The target is a DUF6898 domain-containing protein from Alphaproteobacteria, possibly a single domain of it, with the sequence: MRRHKDVHLHEVLFEFRRVGNAVKVCAIDPVTRLEITMVAPISADREAMIRLAKRKLSYVINKKMKEKMAPE

The starting binder is a nanobody of 119 residues: QLQLVESGGGLVQPGGSLRLSCEASGFTFSDLHFGWYRQAPGKQRELVAFITTLGSTYYADSVKGRFTISRDNAKNTVYLQMNSLRPEDTAIYYCAAVRAGSPDFRLYWGKGTPVTVSS

A model of the two together, with the target as the first chain:
Amino acid sequence: MRRHKDVHLHEVLFEFRRVGNAVKVCAIDPVTRLEITMVAPISADREAMIRLAKRKLSYVINKKMKEKMAPE
Amino acid sequence: QLQLVESGGGLVQPGGSLRLSCEASGFTFSDLHFGWYRQAPGKQRELVAFITTLGSTYYADSVKGRFTISRDNAKNTVYLQMNSLRPEDTAIYYCAAVRAGSPDFRLYWGKGTPVTVSS
Repeated sequence: MRRHKDVHLHEVLFEFRRVGNAVKVCAIDPVTRLEITMVAPISADREAMIRLAKRKLSYVINKKMKEKMAPE
Repeated sequence: QLQLVESGGGLVQPGGSLRLSCEASGFTFSDLHFGWYRQAPGKQRELVAFITTLGSTYYADSVKGRFTISRDNAKNTVYLQMNSLRPEDTAIYYCAAVRAGSPDFRLYWGKGTPVTVSS
């Protein structure tokens, strides 16, 4: 059986905390220890928040790797 | 200054269990993420288990179902319960901490506690 896999992130930890009428969403990559936090309305779709948090974390990880490897 | 002191390592037979402890001091414990890492002779240090400030956990595939990471904020202590131990789990086990939300993502390391699983 063939599987599609996101080669940028293997396993990401997600935490959801209600803060008033909003949800604080934290995504953490245990390997790099990089994390992002975003805030969404309590009514926001959970799968959409997970996808968005993954994209933001991927961007941060890739940006950090570029900065580390950049000439000068 | 953040200090991490591991204990609970030792010699155990295959199939046995050990509980490792890591006591942290010198920083607000509830602001730290923790990881257990291990290094076998001739191998690179690898992440075994990770726990966030809110208790979310990650495990390496090789230990899933056998190892459990936990934290006790009242005792400033992180644990690694290791069950169904195998000879390939033999390594020096290190507790490590990182400040949640810190931009430098620097790990602070303990001295390590050796675990030997003899066949």

The site comprises target strand residues L13 to R17, I28 and R33 to E35, together with loop residues E11 and P30 to T32. Numbering is sequential along each chain and follows no antibody scheme. The binder's CDR2 covers target L13, E15, R17 and P30, while CDR3 makes backbone hydrogen bonds to target R33 and E35. H33 in CDR1 also bonds to E35, and framework K64 forms a salt bridge with target E11.

All structures and changes in binding described here are computational predictions, untested by experiment. Each candidate is made from the running best, initially the starting nanobody, and compared with it.

F50P, in CDR2, is predicted to weaken binding. The phenylalanine rests against target P30 and R33, whereas the proline variant cannot be placed reliably. Proline removes both the aromatic ring and a backbone NH, so lost packing and a distorted binder strand are both plausible causes.

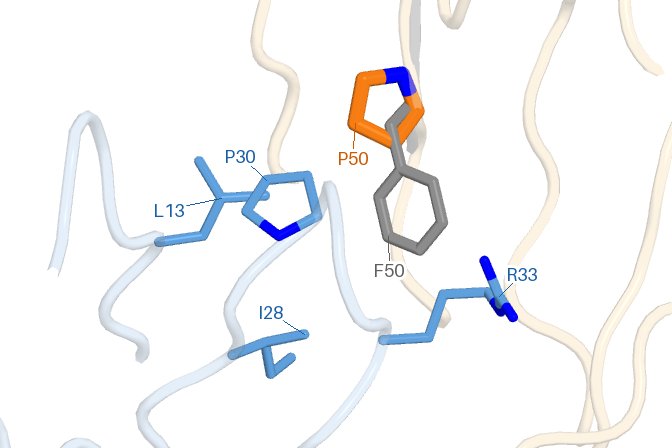
F50P laid onto the earlier design's pose, with the old side chain gray, the new one orange, and target L13, I28, P30 and R33 blue. Only one of the repeated predictions is pictured each time, with dashes for its possible hydrogen bonds; the text counts only contacts that most of the models share.

S56A is computed to be favorable and becomes the running best. This CDR2 position gives up its hydrogen bond and packing with target E15 but keeps contact with L13. Meanwhile, binder T53 gains hydrogen bonds to target E15 and R17, suggesting that removing the hydroxyl lets the loop arrange its polar contacts better.

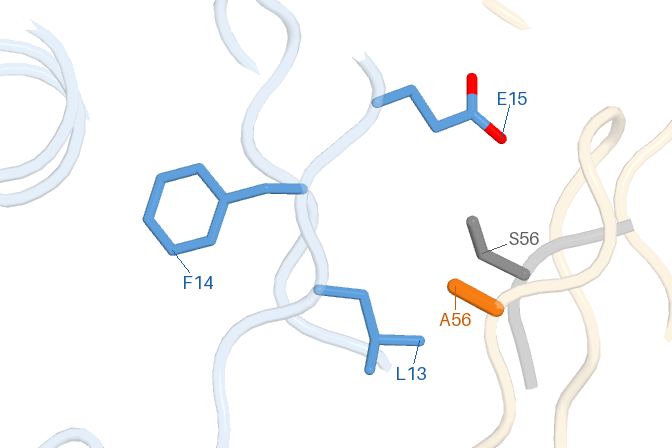
S56A with target L13, F14 and E15.

The CDR2 pair T57F+Y58W is predicted to diminish binding. Position 57 only grazes the target with either side chain. W58 retains the tyrosine's contacts with target E11, L13 and P30 and adds a hydrogen bond to E11. The contacts therefore do not explain the loss, which cannot be assigned to either substitution.

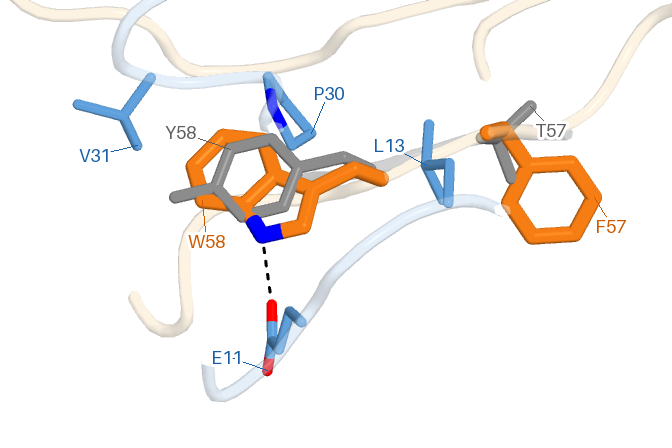
T57F+Y58W with target E11, L13, P30 and V31.

Y58L is predicted to weaken binding greatly. Tyrosine lies across target E11, L13 and P30, and with leucine no dependable binding mode emerges. A shorter aliphatic side chain probably cannot cover this patch as a flat ring does.

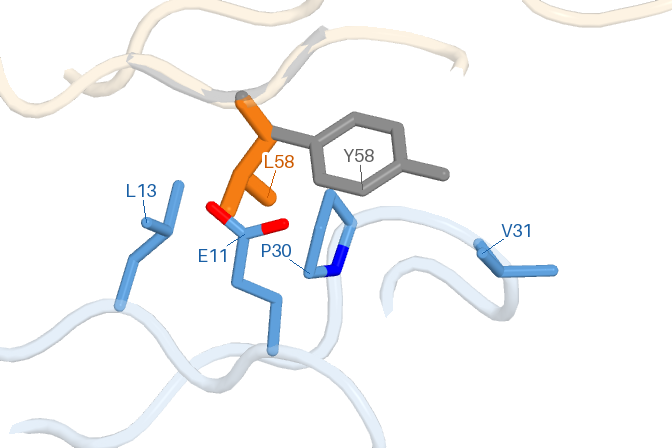
Y58L laid onto the earlier pose, with target E11, L13, P30 and V31.

Y59N+G101A leaves predicted binding essentially unchanged. In CDR2, Y59 has no lasting target contact, and asparagine only brushes target E11. In CDR3, alanine preserves the glycine's hydrogen bond to target E35, which is made through the backbone and needs no particular side chain.

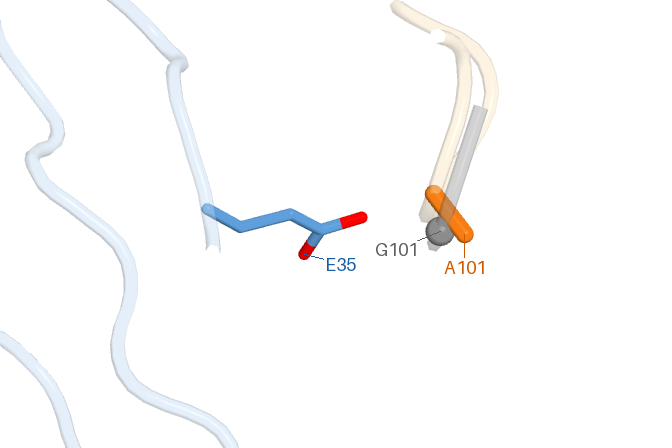
G101A with target E35.

F50I+G101Y is computed to be strongly unfavorable. In the running best, F50 touches target P30 and G101 bonds to target E35. The variant's placement is too uncertain to show what becomes of either contact, and this candidate alone cannot separate the two substitutions.

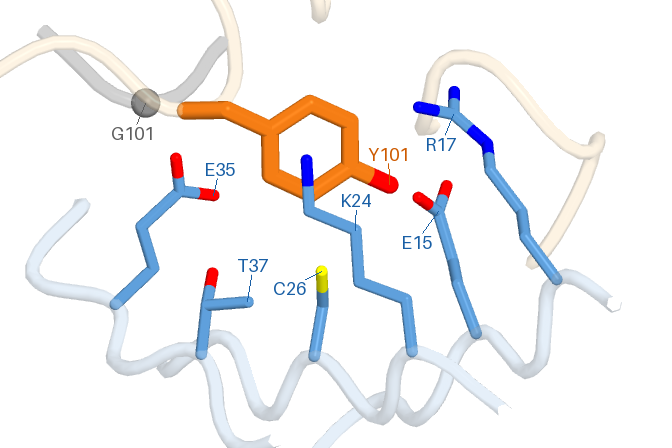
G101Y laid onto the earlier pose, with target E15, R17, K24, C26, E35 and T37.

In CDR3, A100Y is predicted to diminish binding. Alanine sits at the fringe of target E35, whereas tyrosine reaches target R17 and C26 and forms a hydrogen bond with R17. Binder F50 also gains contact with target I28. These additions do not account for the result, although accommodating the ring may strain the loop.

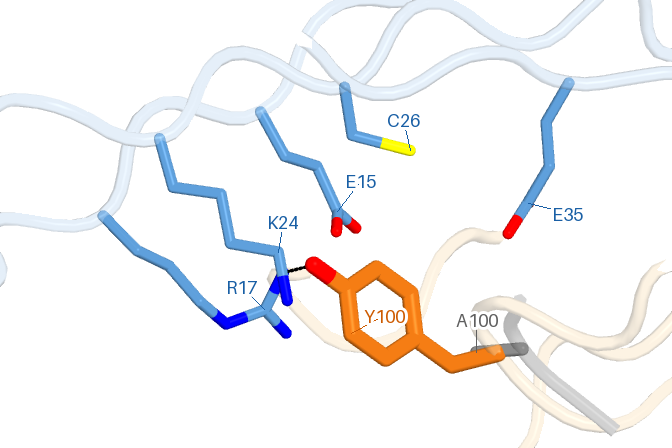
A100Y with target E15, R17, K24, C26 and E35.

Y59W is computed to be unfavorable. Neither ring makes persistent contact with the target, so the interface offers no direct explanation. The bulkier indole may instead disturb the binder next to Y58.

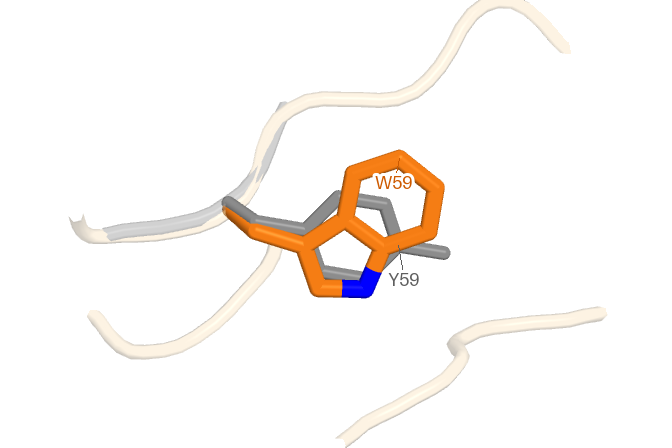
Y59W, with no target residue near enough to be drawn.

L54F, in CDR2, is computed to be neutral. Phenylalanine lies against target E15 and R17 as leucine does, but lacks its backbone hydrogen bond to E15. Binder T52 loses packing with E15, and T53 loses its backbone bond to E15 and its bond to R17. A new contact between binder F50 and target I28 may offset these losses.

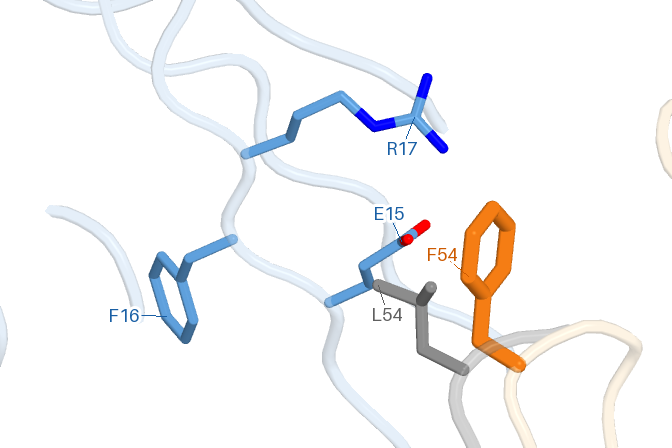
L54F with target E15, F16 and R17.

F50I on its own is predicted to weaken binding severely. With the ring that meets target P30 replaced, the complex has no reliable arrangement. This substitution is thus sufficient for a loss like that of F50I+G101Y. Since isoleucine is also hydrophobic, the position appears to need the reach or flat face of phenylalanine, consistent with F50P.

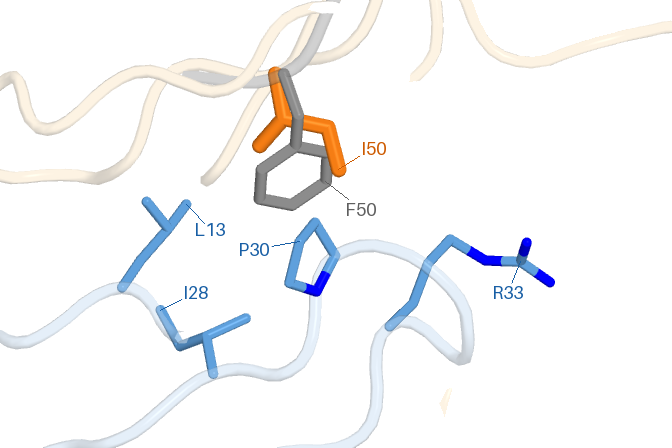
F50I with target L13, I28, P30 and R33.

L54Y makes no appreciable difference to predicted binding. Tyrosine contacts target F14 and E15, giving up leucine's contact with R17 and its backbone bond to E15. Binder T52 and T53 also lose interactions with E15, while F50 gains target I28. As with phenylalanine, the loop seems able to accommodate a ring without net benefit.

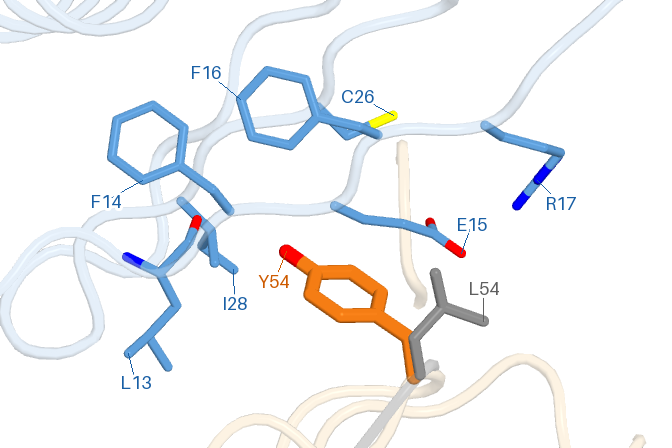
L54Y with target L13 to R17, C26 and I28.

T53Y+A56M is computed to be highly unfavorable. Beforehand, T53 hydrogen-bonds to target E15 and R17 and A56 touches target L13; afterwards, the binder cannot be positioned with confidence. Both substitutions add bulk where CDR2 approaches the target strand, so crowding is plausible, though their separate effects are unknown.

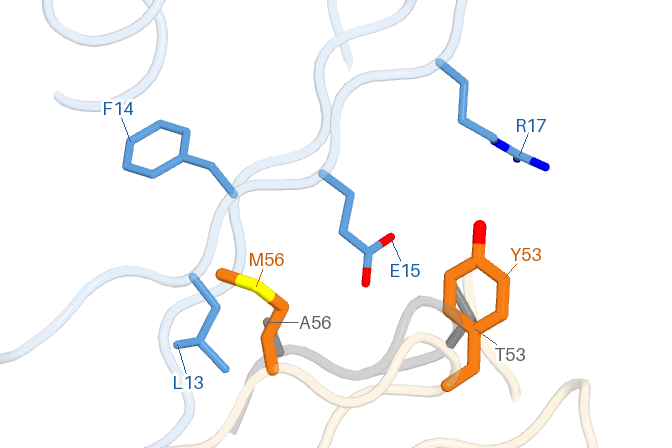
T53Y+A56M with target L13, F14, E15 and R17.

F105R, in CDR3, is predicted to boost binding greatly and joins S56A in the running best. Phenylalanine contacts target R33, L34 and the target's own K64. Arginine keeps the R33 and L34 packing and the backbone bond to R33, and adds a hydrogen bond to the backbone of target T32. A long side chain with a polar tip apparently suits this strand edge, despite bringing a positive charge near R33.

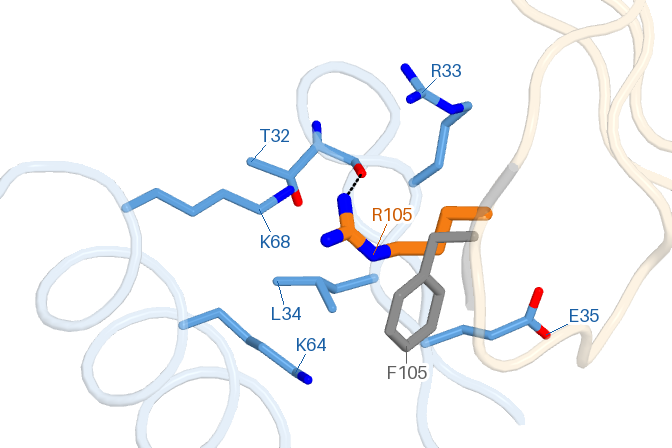
F105R with target T32, R33, L34, E35, K64 and K68.

With G101R, predicted binding stays about level. The backbone bond to target E35 persists, but the new arginine approaches the like charge of target R17. Binder R105 loses both its bond to T32 and its charge repulsion with R33, and F50 gains target L13. These changes may roughly cancel.

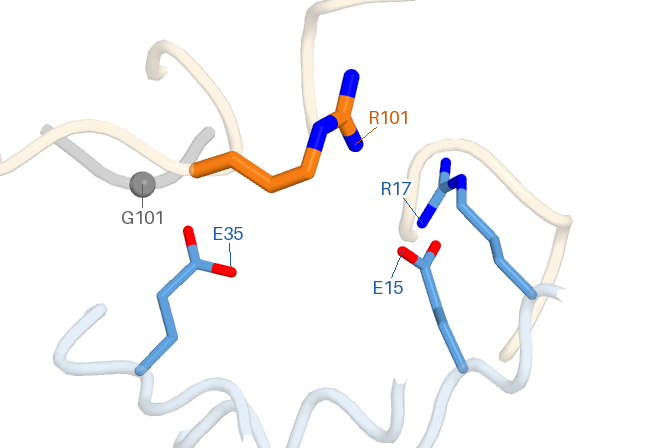
G101R with target E15, R17 and E35.

L54T is predicted to diminish binding sharply. Threonine touches and hydrogen-bonds to target E15, but leucine's backbone bond to E15 and contact with R17 disappear. L54Y loses these too without penalty, so the cause may lie in threonine's small size, polarity or branching at the β-carbon.

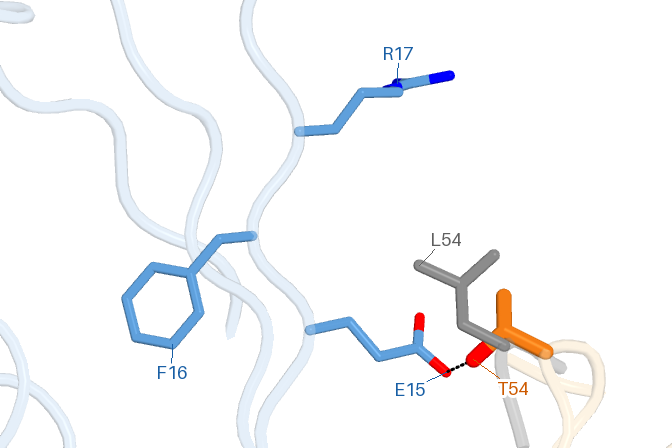
L54T with target E15, F16 and R17.

L54I is computed to be unfavorable. Of leucine's interactions, isoleucine retains only the packing against target E15, and binder T52 and T53 also lose contacts with that glutamate. Both β-branched residues tried here fare worse than leucine, while both aromatics match it in an earlier background. Branching close to the backbone may therefore fit this turn poorly.

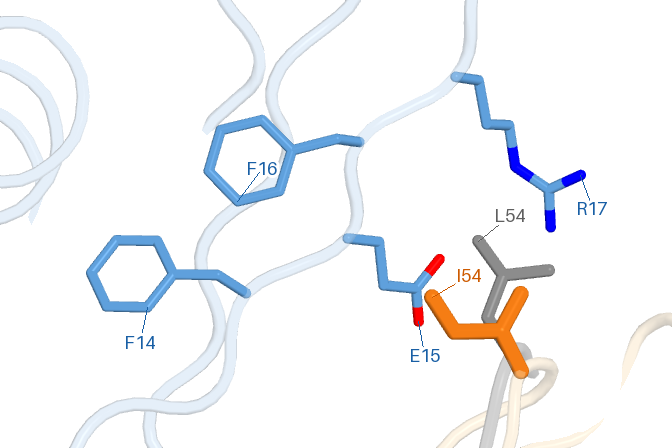
L54I with target F14, E15, F16 and R17.

T52A+R105K is predicted to strengthen binding, and both substitutions enter the running best. A52 still touches target E15 but loses the threonine's hydrogen bond to it and contact with L13, while the backbones of binder G55 and A56 now bond to E15. Binder F50 trades target R33 for L13, and L47 loses target V31. K105 keeps the packing with R33 and L34 and the backbone bond to R33, exchanging the T32 bond and the repulsion with R33 for a salt bridge to target E35. Better charge pairing, a closer backbone grip on E15, or both could explain the gain.

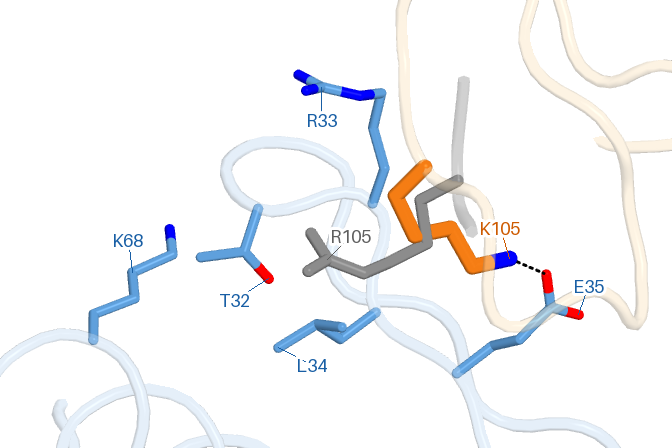
R105K with target T32, R33, L34, E35 and K68.

A56S, which restores the original serine, has no clear effect on predicted binding. Serine retains alanine's contacts with target L13 and E15 and adds hydrogen bonds to E15 and the F14 backbone. These may only repay the cost of removing water from the hydroxyl. Alanine stays, although its earlier advantage seems to depend on the surrounding sequence.

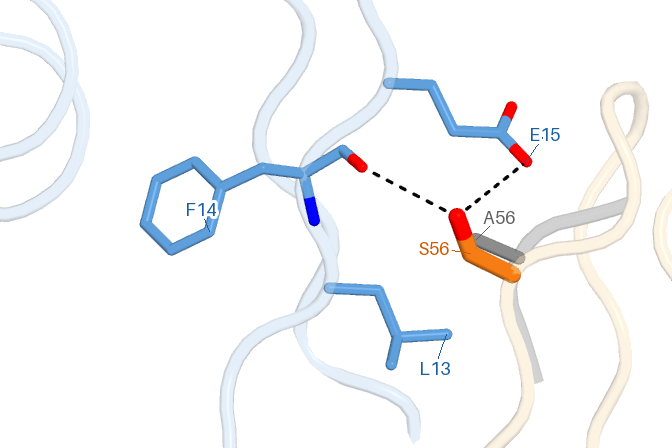
A56S with target L13, F14 and E15.

A100P is predicted to weaken binding. Both residues make only glancing contact with target E35, and binder L47 regains target V31, so the contacts leave the loss unexplained. Proline may restrict the CDR3 backbone beside G101, which bonds to E35.

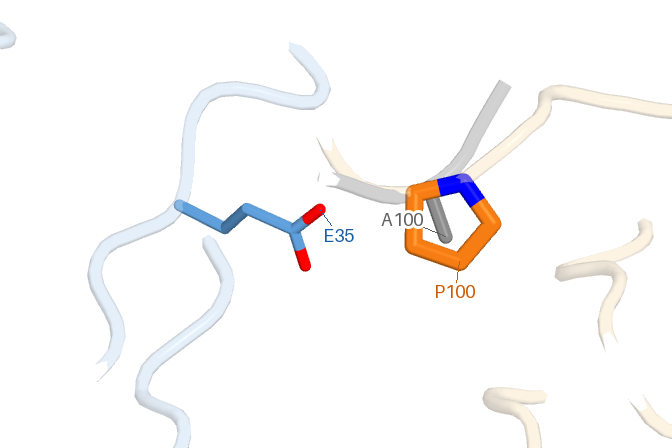
A100P with target E35.

The best design overall carries T52A+S56A+F105K relative to the start. It has a confidently modelled interface and is predicted to bind far more strongly than the starting nanobody. Its sequence is: QLQLVESGGGLVQPGGSLRLSCEASGFTFSDLHFGWYRQAPGKQRELVAFIATLGATYYADSVKGRFTISRDNAKNTVYLQMNSLRPEDTAIYYCAAVRAGSPDKRLYWGKGTPVTVSS

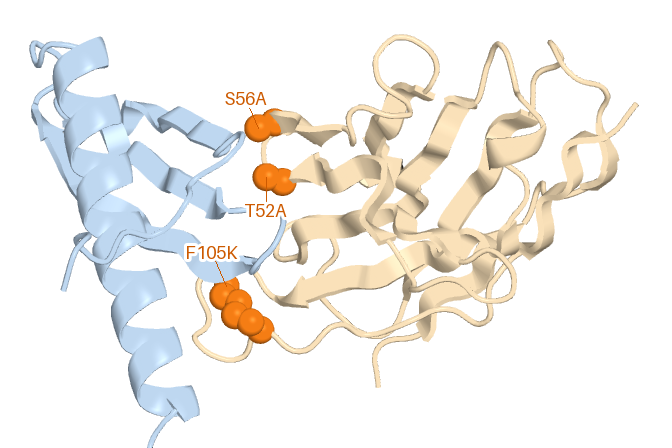
The final complex, with the target pale blue, the binder pale orange and the side chains that differ from the start as orange spheres.

The predictions favor a binder that covers the target's L13, I28 and P30 patch with aromatic rings, specifically F50 and Y58, and surrounds target E15 with hydrogen bonds from T53 and the backbone of residues 54 to 56. Small side chains suit positions 52 and 56, and leucine or an aromatic residue suits 54. In CDR3, the backbones of 101 and 105 engage target E35 and R33, and position 105 favors a long, positively charged side chain, with lysine reaching E35 in the best design. Binder H33, L47, K64, V98 and L107 complete the modelled interface but are untested by substitution.

The predictions disfavor proline or isoleucine at 50, leucine at 58, β-branched residues at 54, added bulk at 53 and 56 together or at 57 and 58 together, tryptophan at 59, and tyrosine or proline at 100. An extra side-chain hydrogen bond is not in itself a reliable route to stronger predicted binding at this site.